Researcher: The target is tRNA_anti-like, from Flavobacteriaceae: MAPMALAIGSFLLWNNYYPRQINILEAEPELYLDAETLIAHVKNENEHFLEAEKIVEIEGVIKEINSLNNRITIFLEGGAEESACVICDMQADQTDDLKDYRPKDTIRLKGVFKGFLKDAIFLNCVISQR

The starting design is an 82-residue minibinder: GILEMLQLVFKRLQELVDAKGSETQQEDDIKGILNAAILHYKKEPESYSDADKQALRDKIQETIDYLKQNGVDVSAELAALQ

The two are predicted to dock like this:
């Protein structure tokens, strides 16, 4: 009785304490792009090139890794002379996997496209396993 | 242009806030977009005219105020906007 009740209670607490996240790791991306190509589309006013809420795999060179508000944000370079970049807000469970990455490394990420603020914005990003 | 792009993104933010005030995933998405907007605002001041930059700051502040009214803790975001 007690072991079964503890198991059920733990499962319920897990579901309430760790809110449901989109299962990005298992999701098939709708599109595979590099960061430079994506930013080129934004700069050419092709904002309808990619609709919000699409899952995209993005490969790019890390410009910056930022930690603000307990969030890890990866900035991917948009090109050699380009100030616009791809902003990737990482899922919290990716923090340990990211500690080996440095600016100038190439990284492949998968995330949910949310729109443009001069930069492209992706949320719920994970390191892509292929 | 730039002003239309800002309006589109913040219209999307507003829709997320209105539709999903209590859902944890939607709250996290809104905070992620807000965090990205704050980082962009602070990082690239030459990317905007003074009017566009003020519009971006105003929209960021409006979103912070709306989240506060809906019981979302945005004290870190407000401090970061400083």
């Amino acid at each position: 009785m007690a072991p079964m009740a503890l198991a059920i209670g733990s499962f319920l607490l897990w579901n309430n304490y760790y809110p449901r996240q989109i299962n990005i790791l298992e999701a098939e991306p709708e599109l595979y792009l590099d960061a430079e190509t994506l930013i080129a589309h934004v700069k050419n006013e092709n904002e309808h090139f990619l609709e919000a809420e699409k899952i995209v795999e993005i490969e790019g060179v890390i410009k910056e890794i930022n930690s603000l508000n307990n969030r890890i944000t990866i900035f991917l370079e948009g090109g050699a002379e380009e100030s616009a970049c791809v902003i990737c807000d990482m899922q919290a469970d990716q923090t340990d996997d990211l500690k080996d990455y440095r600016p100038k490394d190439t990284i492949r990420l998968k995330g949910v496209f949310k729109g443009f603020l001069k930069d492209a914005i992706f949320l719920n990003c994970v390191i892509s396993q292929r | 242009g730039i002003l239309e792009m800002l309006q589109l993104v913040f219209k999307r933010l507003q829709e997320l806030v209105d539709a999903k005030g209590s859902e944890t995933q939607q709250e996290d998405d809104i905070k992620g977009i807000l965090n990205a907007a704050i980082l962009h605002y602070k990082k690239e001041p030459e990317s905007y005219s003074d009017a566009d930059k003020q519009a971006l700051r105003d929209k960021i502040q409006e979103t912070i105020d709306y989240l506060k009214q809906n019981g979302v803790d945005v004290s870190a975001e407000l401090a970061a906007l400083q």

Where do they meet?

Modeller: Mainly on the target's strands and adjoining loops, where hydrophobic Leu68, Phe75, Ile87 and Leu123 lie among charged Arg71, Lys114, Lys118 and Asp119. The binder's second helix supplies most contacts. All structures and outcomes here are computed predictions, untested by experiment.

Researcher: What is the net effect of E77H on binding?

Modeller: None is predicted, so the starting design remains the current lead. Glutamate and histidine alike only graze target Asn69 from helix 4. Elsewhere, binder Lys43 gains a salt bridge and Gln25 loses a hydrogen bond.

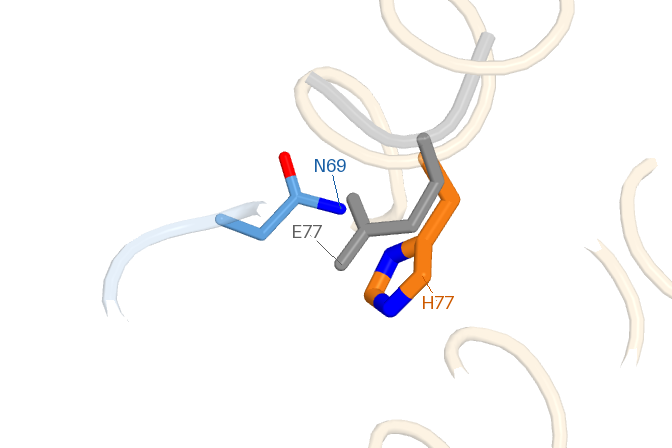
E77H beside target Asn69, with the old side chain gray, the new one orange and target residues blue. Here and below, any dashes link polar atoms that lie close in one sampled model; the discussion ignores those that don't recur across predictions.

Researcher: Quick check on I33H/H40R: gain, loss or wash?

Modeller: A predicted gain, and both mutations carry forward. In helix 2, Ile33 rests against target Lys114 and Leu123, whereas histidine meets Lys114 and Ile121. His40 hydrogen-bonds to target Asp119; the longer, charged arginine forms a salt bridge with it and hydrogen-bonds to the Ser83 backbone, though it nears positive Lys63. The binder also repositions, linking its Asn35 to the target's Leu68 backbone and its Asp52 to Lys118. Arginine's chemistry looks suitable, but neither mutation can be credited alone.

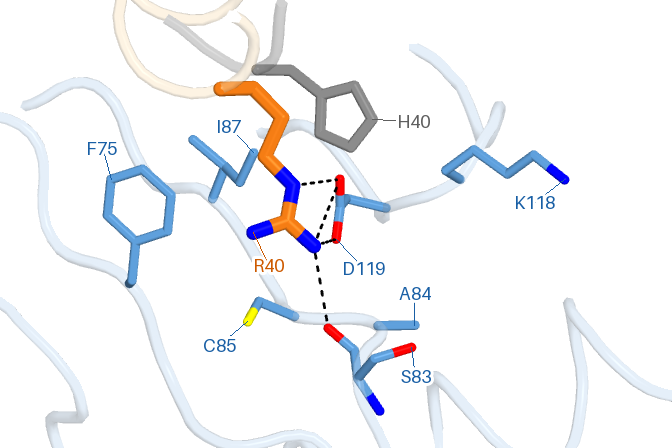
H40R among target Phe75, Ser83, Ile87, Lys118 and Asp119.

Researcher: Does A19E/Q25E weaken binding?

Modeller: Yes, in the prediction, so the pair is dropped. Position 19, in helix 1, stays off the interface. In helix 2, Gln25 brushes target Asn124, while glutamate hydrogen-bonds to Gln21. The binder settles differently and loses the Asn35 and Asp52 links just gained, which may outweigh the new bond.

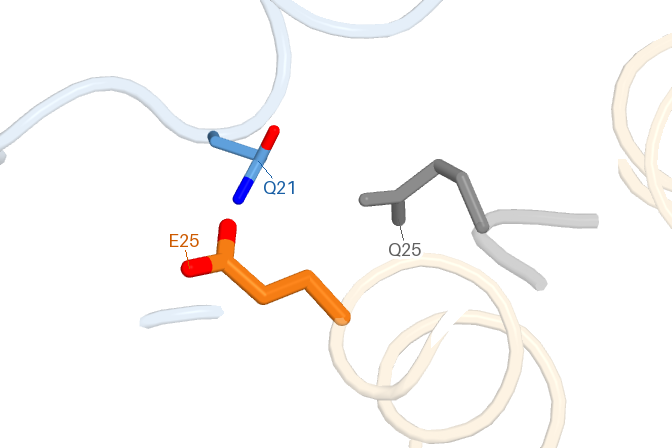
Q25E near target Gln21, with the old binder overlaid on the new pose.

Researcher: Is Q25S an improvement?

Modeller: No, a predicted regression, and glutamine stays. The variant cannot be placed reliably on the target, so its contacts are unknown. Glutamine's length and neutral amide may suit the spot by target Asn124, but so light a contact explains little.

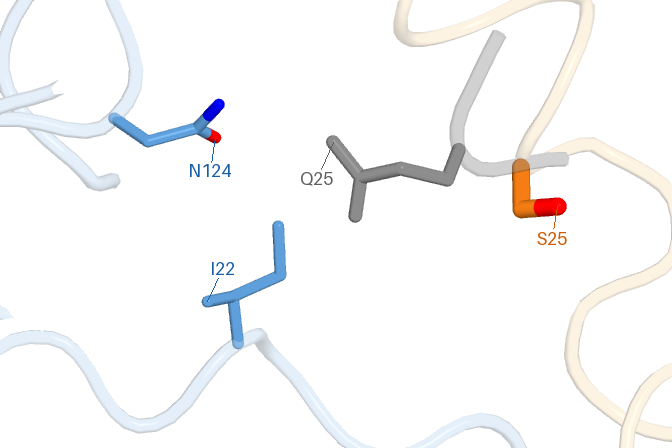
Q25S near target Ile22 and Asn124, with the variant overlaid on the earlier pose.

Researcher: How does L39F bind compared with the current lead?

Modeller: It is expected to bind far more weakly, and is set aside. Leu39, in helix 2, nestles among target Asn66, Leu68, Thr73 and Phe75. With phenylalanine, no dependable binding arrangement emerges. A rigid aromatic ring is probably too bulky there.

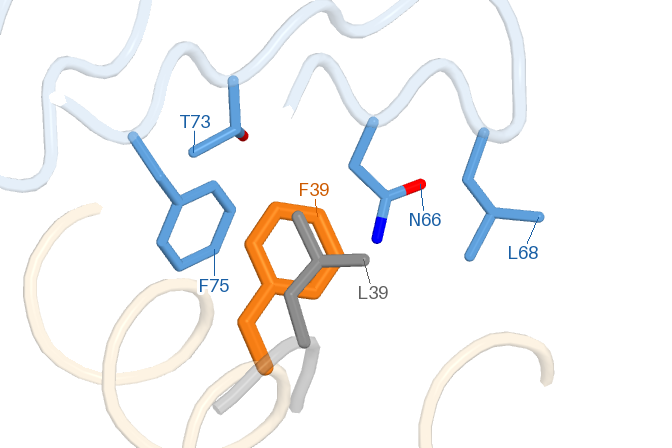
L39F among target Asn66, Leu68, Thr73 and Phe75.

Researcher: Does S47N impair binding?

Modeller: No, it improves predicted binding and joins the current lead. Both residues at this loop position only skim target Ser83 and Lys118. The binder moves, however, and its Asp52 now lies snugly against Lys118. Asparagine may favor a helpful loop shape; its own contacts don't explain the gain.

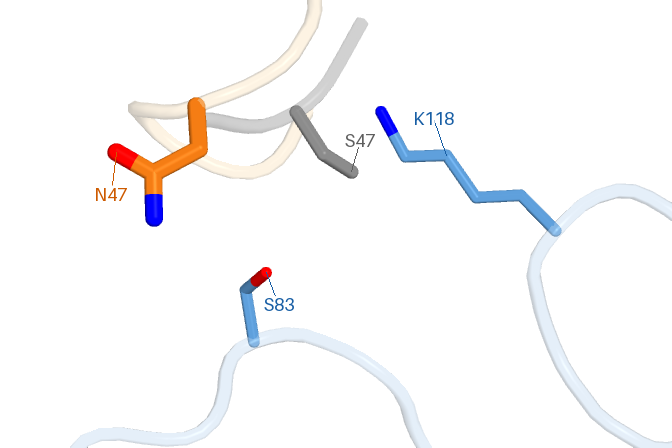
S47N beside target Ser83 and Lys118.

Researcher: What net effect does L39I have?

Modeller: None is predicted, and leucine stays. Isoleucine keeps target Asn66, Leu68 and Phe75 but loses Thr73, while binder Arg40 picks up target Ile87. An aliphatic side chain of leucine's size seems to fit even with different branching.

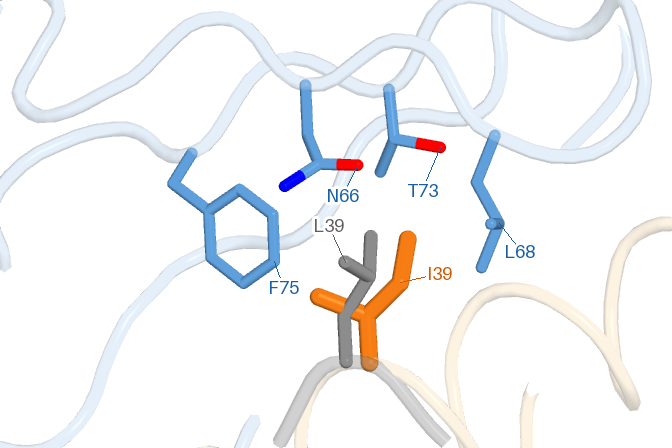
L39I among target Asn66, Leu68, Thr73 and Phe75.

Researcher: K31F: gain, loss or wash?

Modeller: A large predicted gain, making this the current lead. Position 31, in helix 2, has only glancing contact with target Arg71 either way. The binder reseats itself: its Phe10 meets target Asn69, and its Ala36 and Arg40 meet Ile87, while its Ala80 leaves Leu68. Removing a positive charge near Arg71 might help, as might altered packing within the binder, but the ring gains no direct grip.

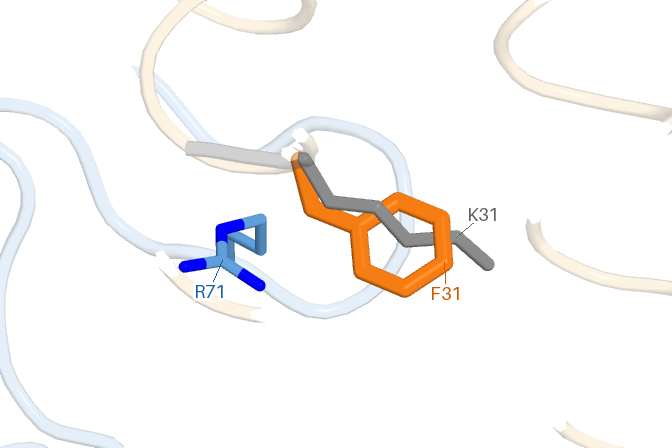
K31F beside target Arg71.

Researcher: On this background, does L39I weaken binding?

Modeller: No, predicted binding looks unaffected, and the current lead stands. Isoleucine now keeps all four of leucine's partners, including target Thr73. Binder Asn35 and Ile38 lose their packing with target Leu68, and binder Asp52 its salt bridge, at no apparent cost.

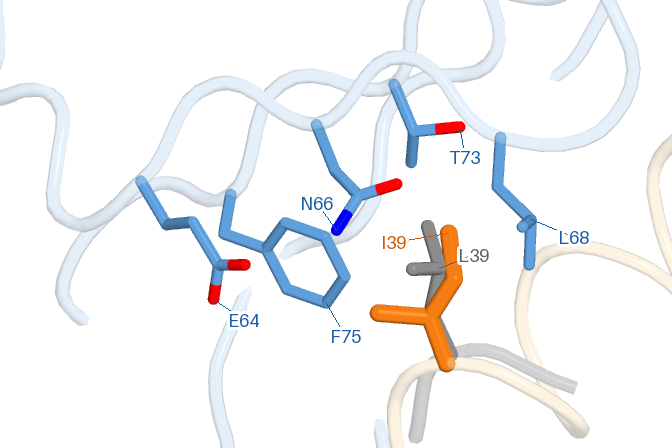
L39I among target Glu64, Asn66, Leu68, Thr73 and Phe75.

Researcher: Does L16Y improve binding?

Modeller: No, it is predicted to be neither better nor worse, and is not kept. Neither residue at this helix 1 position engages the target consistently, so the ring has nothing there to grip. Binder Ala36 slips off target Ile87 without evident penalty.

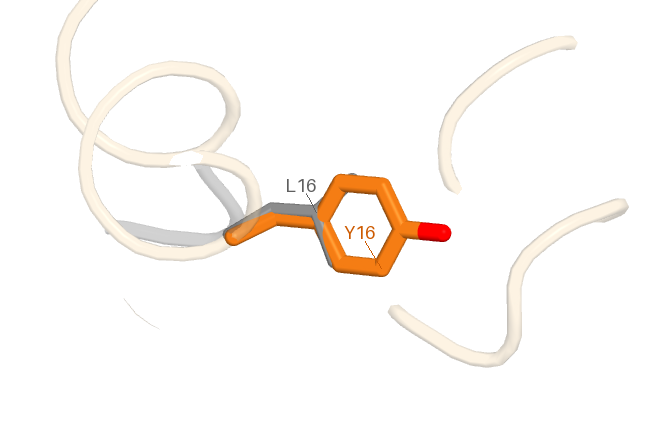
L16Y, with no target residue close enough to draw.

Researcher: How does Y48R compare with the current lead?

Modeller: Its predicted binding is far weaker, so tyrosine stays. In the loop after helix 2, Tyr48 lies against target Lys118, which arginine hardly reaches. The binder's Asn47 loses its backbone hydrogen bond to that lysine, and its His33 and Ala36 lose Leu123 and Ile87. A ring can cushion lysine's hydrocarbon stem, whereas another positive charge probably repels it.

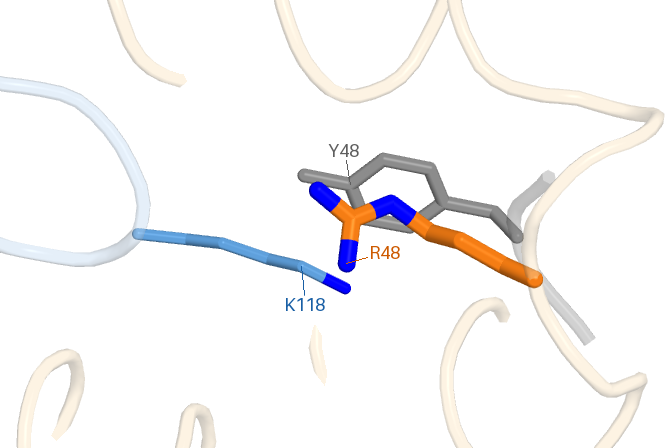
Y48R beside target Lys118, with the old binder overlaid on the new pose.

Researcher: Does R40W impair binding?

Modeller: Yes, severely in the prediction, and it is discarded. Arg40 forms a salt bridge with target Asp119, hydrogen-bonds to the Ser83 backbone and leans on Ile87, despite positive Lys63 and Lys118 nearby. The tryptophan variant has no trustworthy placement. Its broad, neutral ring cannot make that salt bridge and may crowd the site.

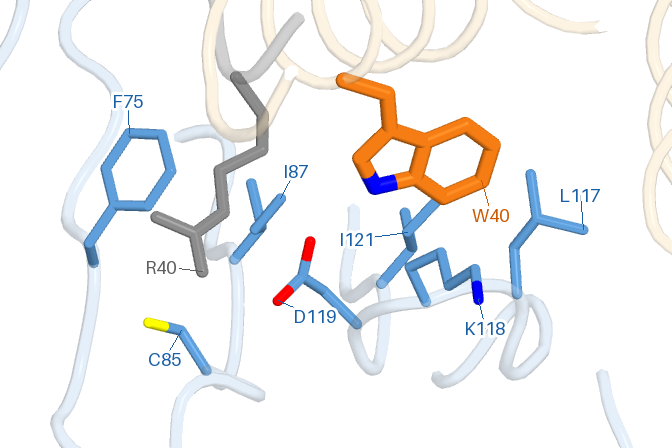
R40W among target Phe75, Ile87, Lys118, Asp119 and Ile121.

Researcher: What is the net effect of Q26E/Y48F?

Modeller: A predicted loss, so neither carries forward. Gln26, in helix 2, brushes target Arg20, but glutamate makes no lasting contact despite the opposite charge. Phe48 rests on target Lys118 as tyrosine does, and binder Ala36 loses Ile87. The cost could come from the added charge or the missing hydroxyl; this pair cannot separate them.

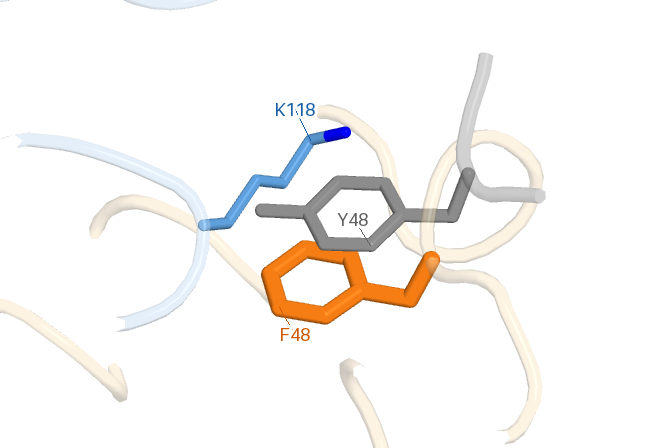
Y48F beside target Lys118.

Researcher: And A37F/L39I: gain, loss or wash?

Modeller: A predicted wash, leaving the current lead unchanged. Ala37, in helix 2, makes no regular target contact, whereas phenylalanine reaches Leu117 and Ile121. Ile39 keeps leucine's partners except Thr73. Binder Ala55 gains target Leu117, but the binder's Ile38 loses Leu68, its Arg40 loses Ile87 and its Asp52 loses the salt bridge. Since L39I alone is neutral, the ring's gains appear to be offset.

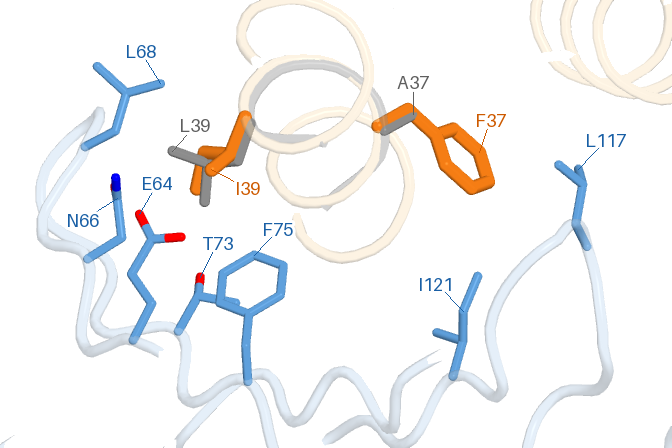
A37F and L39I with target Asn66, Leu68, Phe75, Leu117 and Ile121.

Researcher: Does D29M weaken binding?

Modeller: Yes, greatly by prediction, so aspartate stays. Asp29, in helix 2, forms a salt bridge with target Lys114, hydrogen-bonds to Asn124 and touches Leu123. Methionine lies against Val112, Leu123 and Asn124 but makes neither polar bond, and binder Gln25 also loses its hydrogen bond to Asn124. Hydrophobic contact apparently cannot replace this polar network.

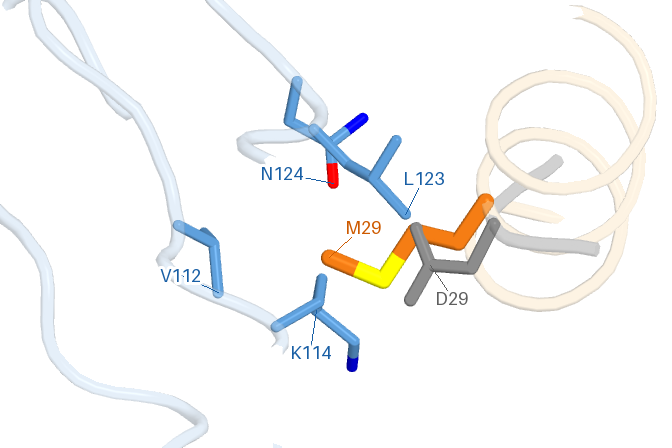
D29M among target Val112, Lys114, Leu123 and Asn124.

Researcher: Is N47R/D52P an improvement?

Modeller: No, a large predicted regression, and both are dropped. In the current lead, Asn47 makes a backbone hydrogen bond to target Lys118, and Asp52, in helix 3, adds packing and a salt bridge. The variant's position on the target is too uncertain to read. Arginine could repel the lysine, while proline removes the acid and could distort the helix; either might be responsible.

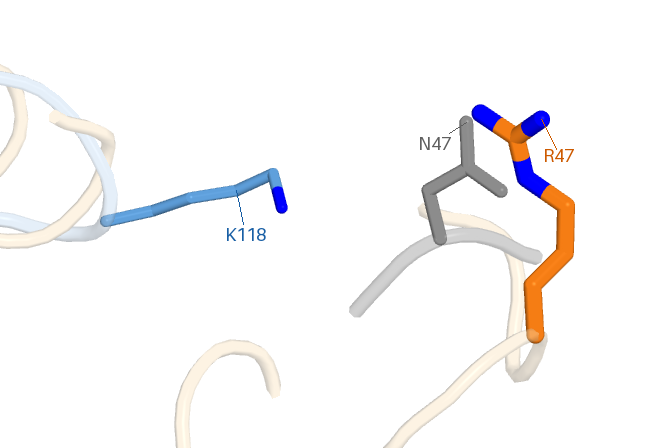
N47R near target Lys118, with the variant overlaid on the earlier pose.

Researcher: How does T24V/D52S bind relative to the current lead?

Modeller: More weakly, by prediction, so it is not adopted. Loop position 24 stays clear of the target with either residue. Ser52 only grazes target Leu117 and Lys118, giving up aspartate's packing and salt bridge, and binder Asn47 loses its backbone bond. A looser hold on Lys118 is plausible, though T24V may contribute, and other variants lose that salt bridge harmlessly.

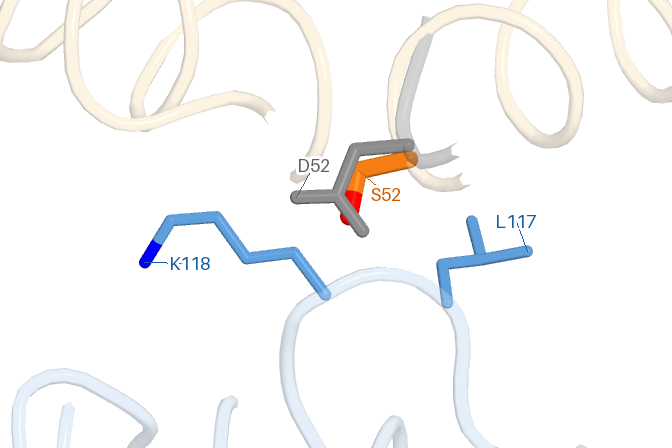
D52S beside target Leu117 and Lys118.

Researcher: Which design is best overall?

Modeller: The one carrying K31F/I33H/H40R/S47N, predicted to bind far better than the start, with a confidently modelled interface: GILEMLQLVFKRLQELVDAKGSETQQEDDIFGHLNAAILRYKKEPENYSDADKQALRDKIQETIDYLKQNGVDVSAELAALQ

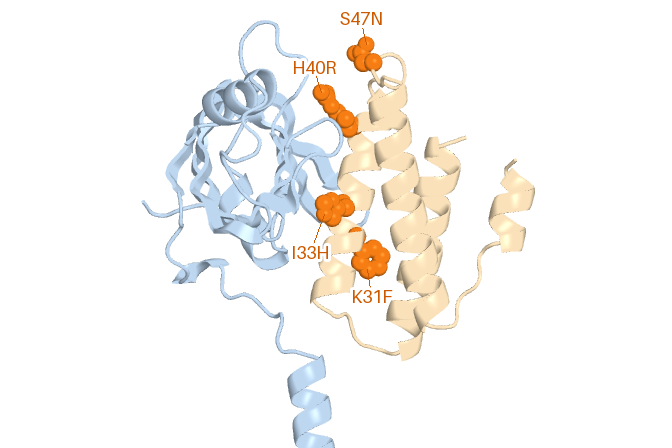
The whole final complex, with the target pale blue, the binder pale orange and side chains that differ from the start as orange spheres.

Researcher: So what does this target want from a binder?

Modeller: The predictions favor a second helix that combines compact hydrophobic packing with well-placed charges. Binder position 39 suits leucine or isoleucine against target Leu68 and Phe75. Position 29 favors aspartate, for target Lys114 and Asn124, and position 40 arginine, for Asp119 and the Ser83 backbone. The binder's Asp28 and Asn35 bond to target Arg71 and the Leu68 backbone, and its His33 covers Ile121 and Leu123, though none is changed in isolation.

Beyond that helix, the favored arrangement surrounds target Lys118 with the binder's Asn47 backbone, Tyr48 ring and Asp52 charge. Phe31 and Asn47 are each preferred over the starting residues, apparently through indirect effects on how the binder sits.

The predictions argue against bulky rings at binder positions 39 and 40, a hydrophobic replacement at 29, serine at 25 and a positive charge at 48. Extra hydrophobic contact brings no predicted benefit when existing interactions are lost in exchange.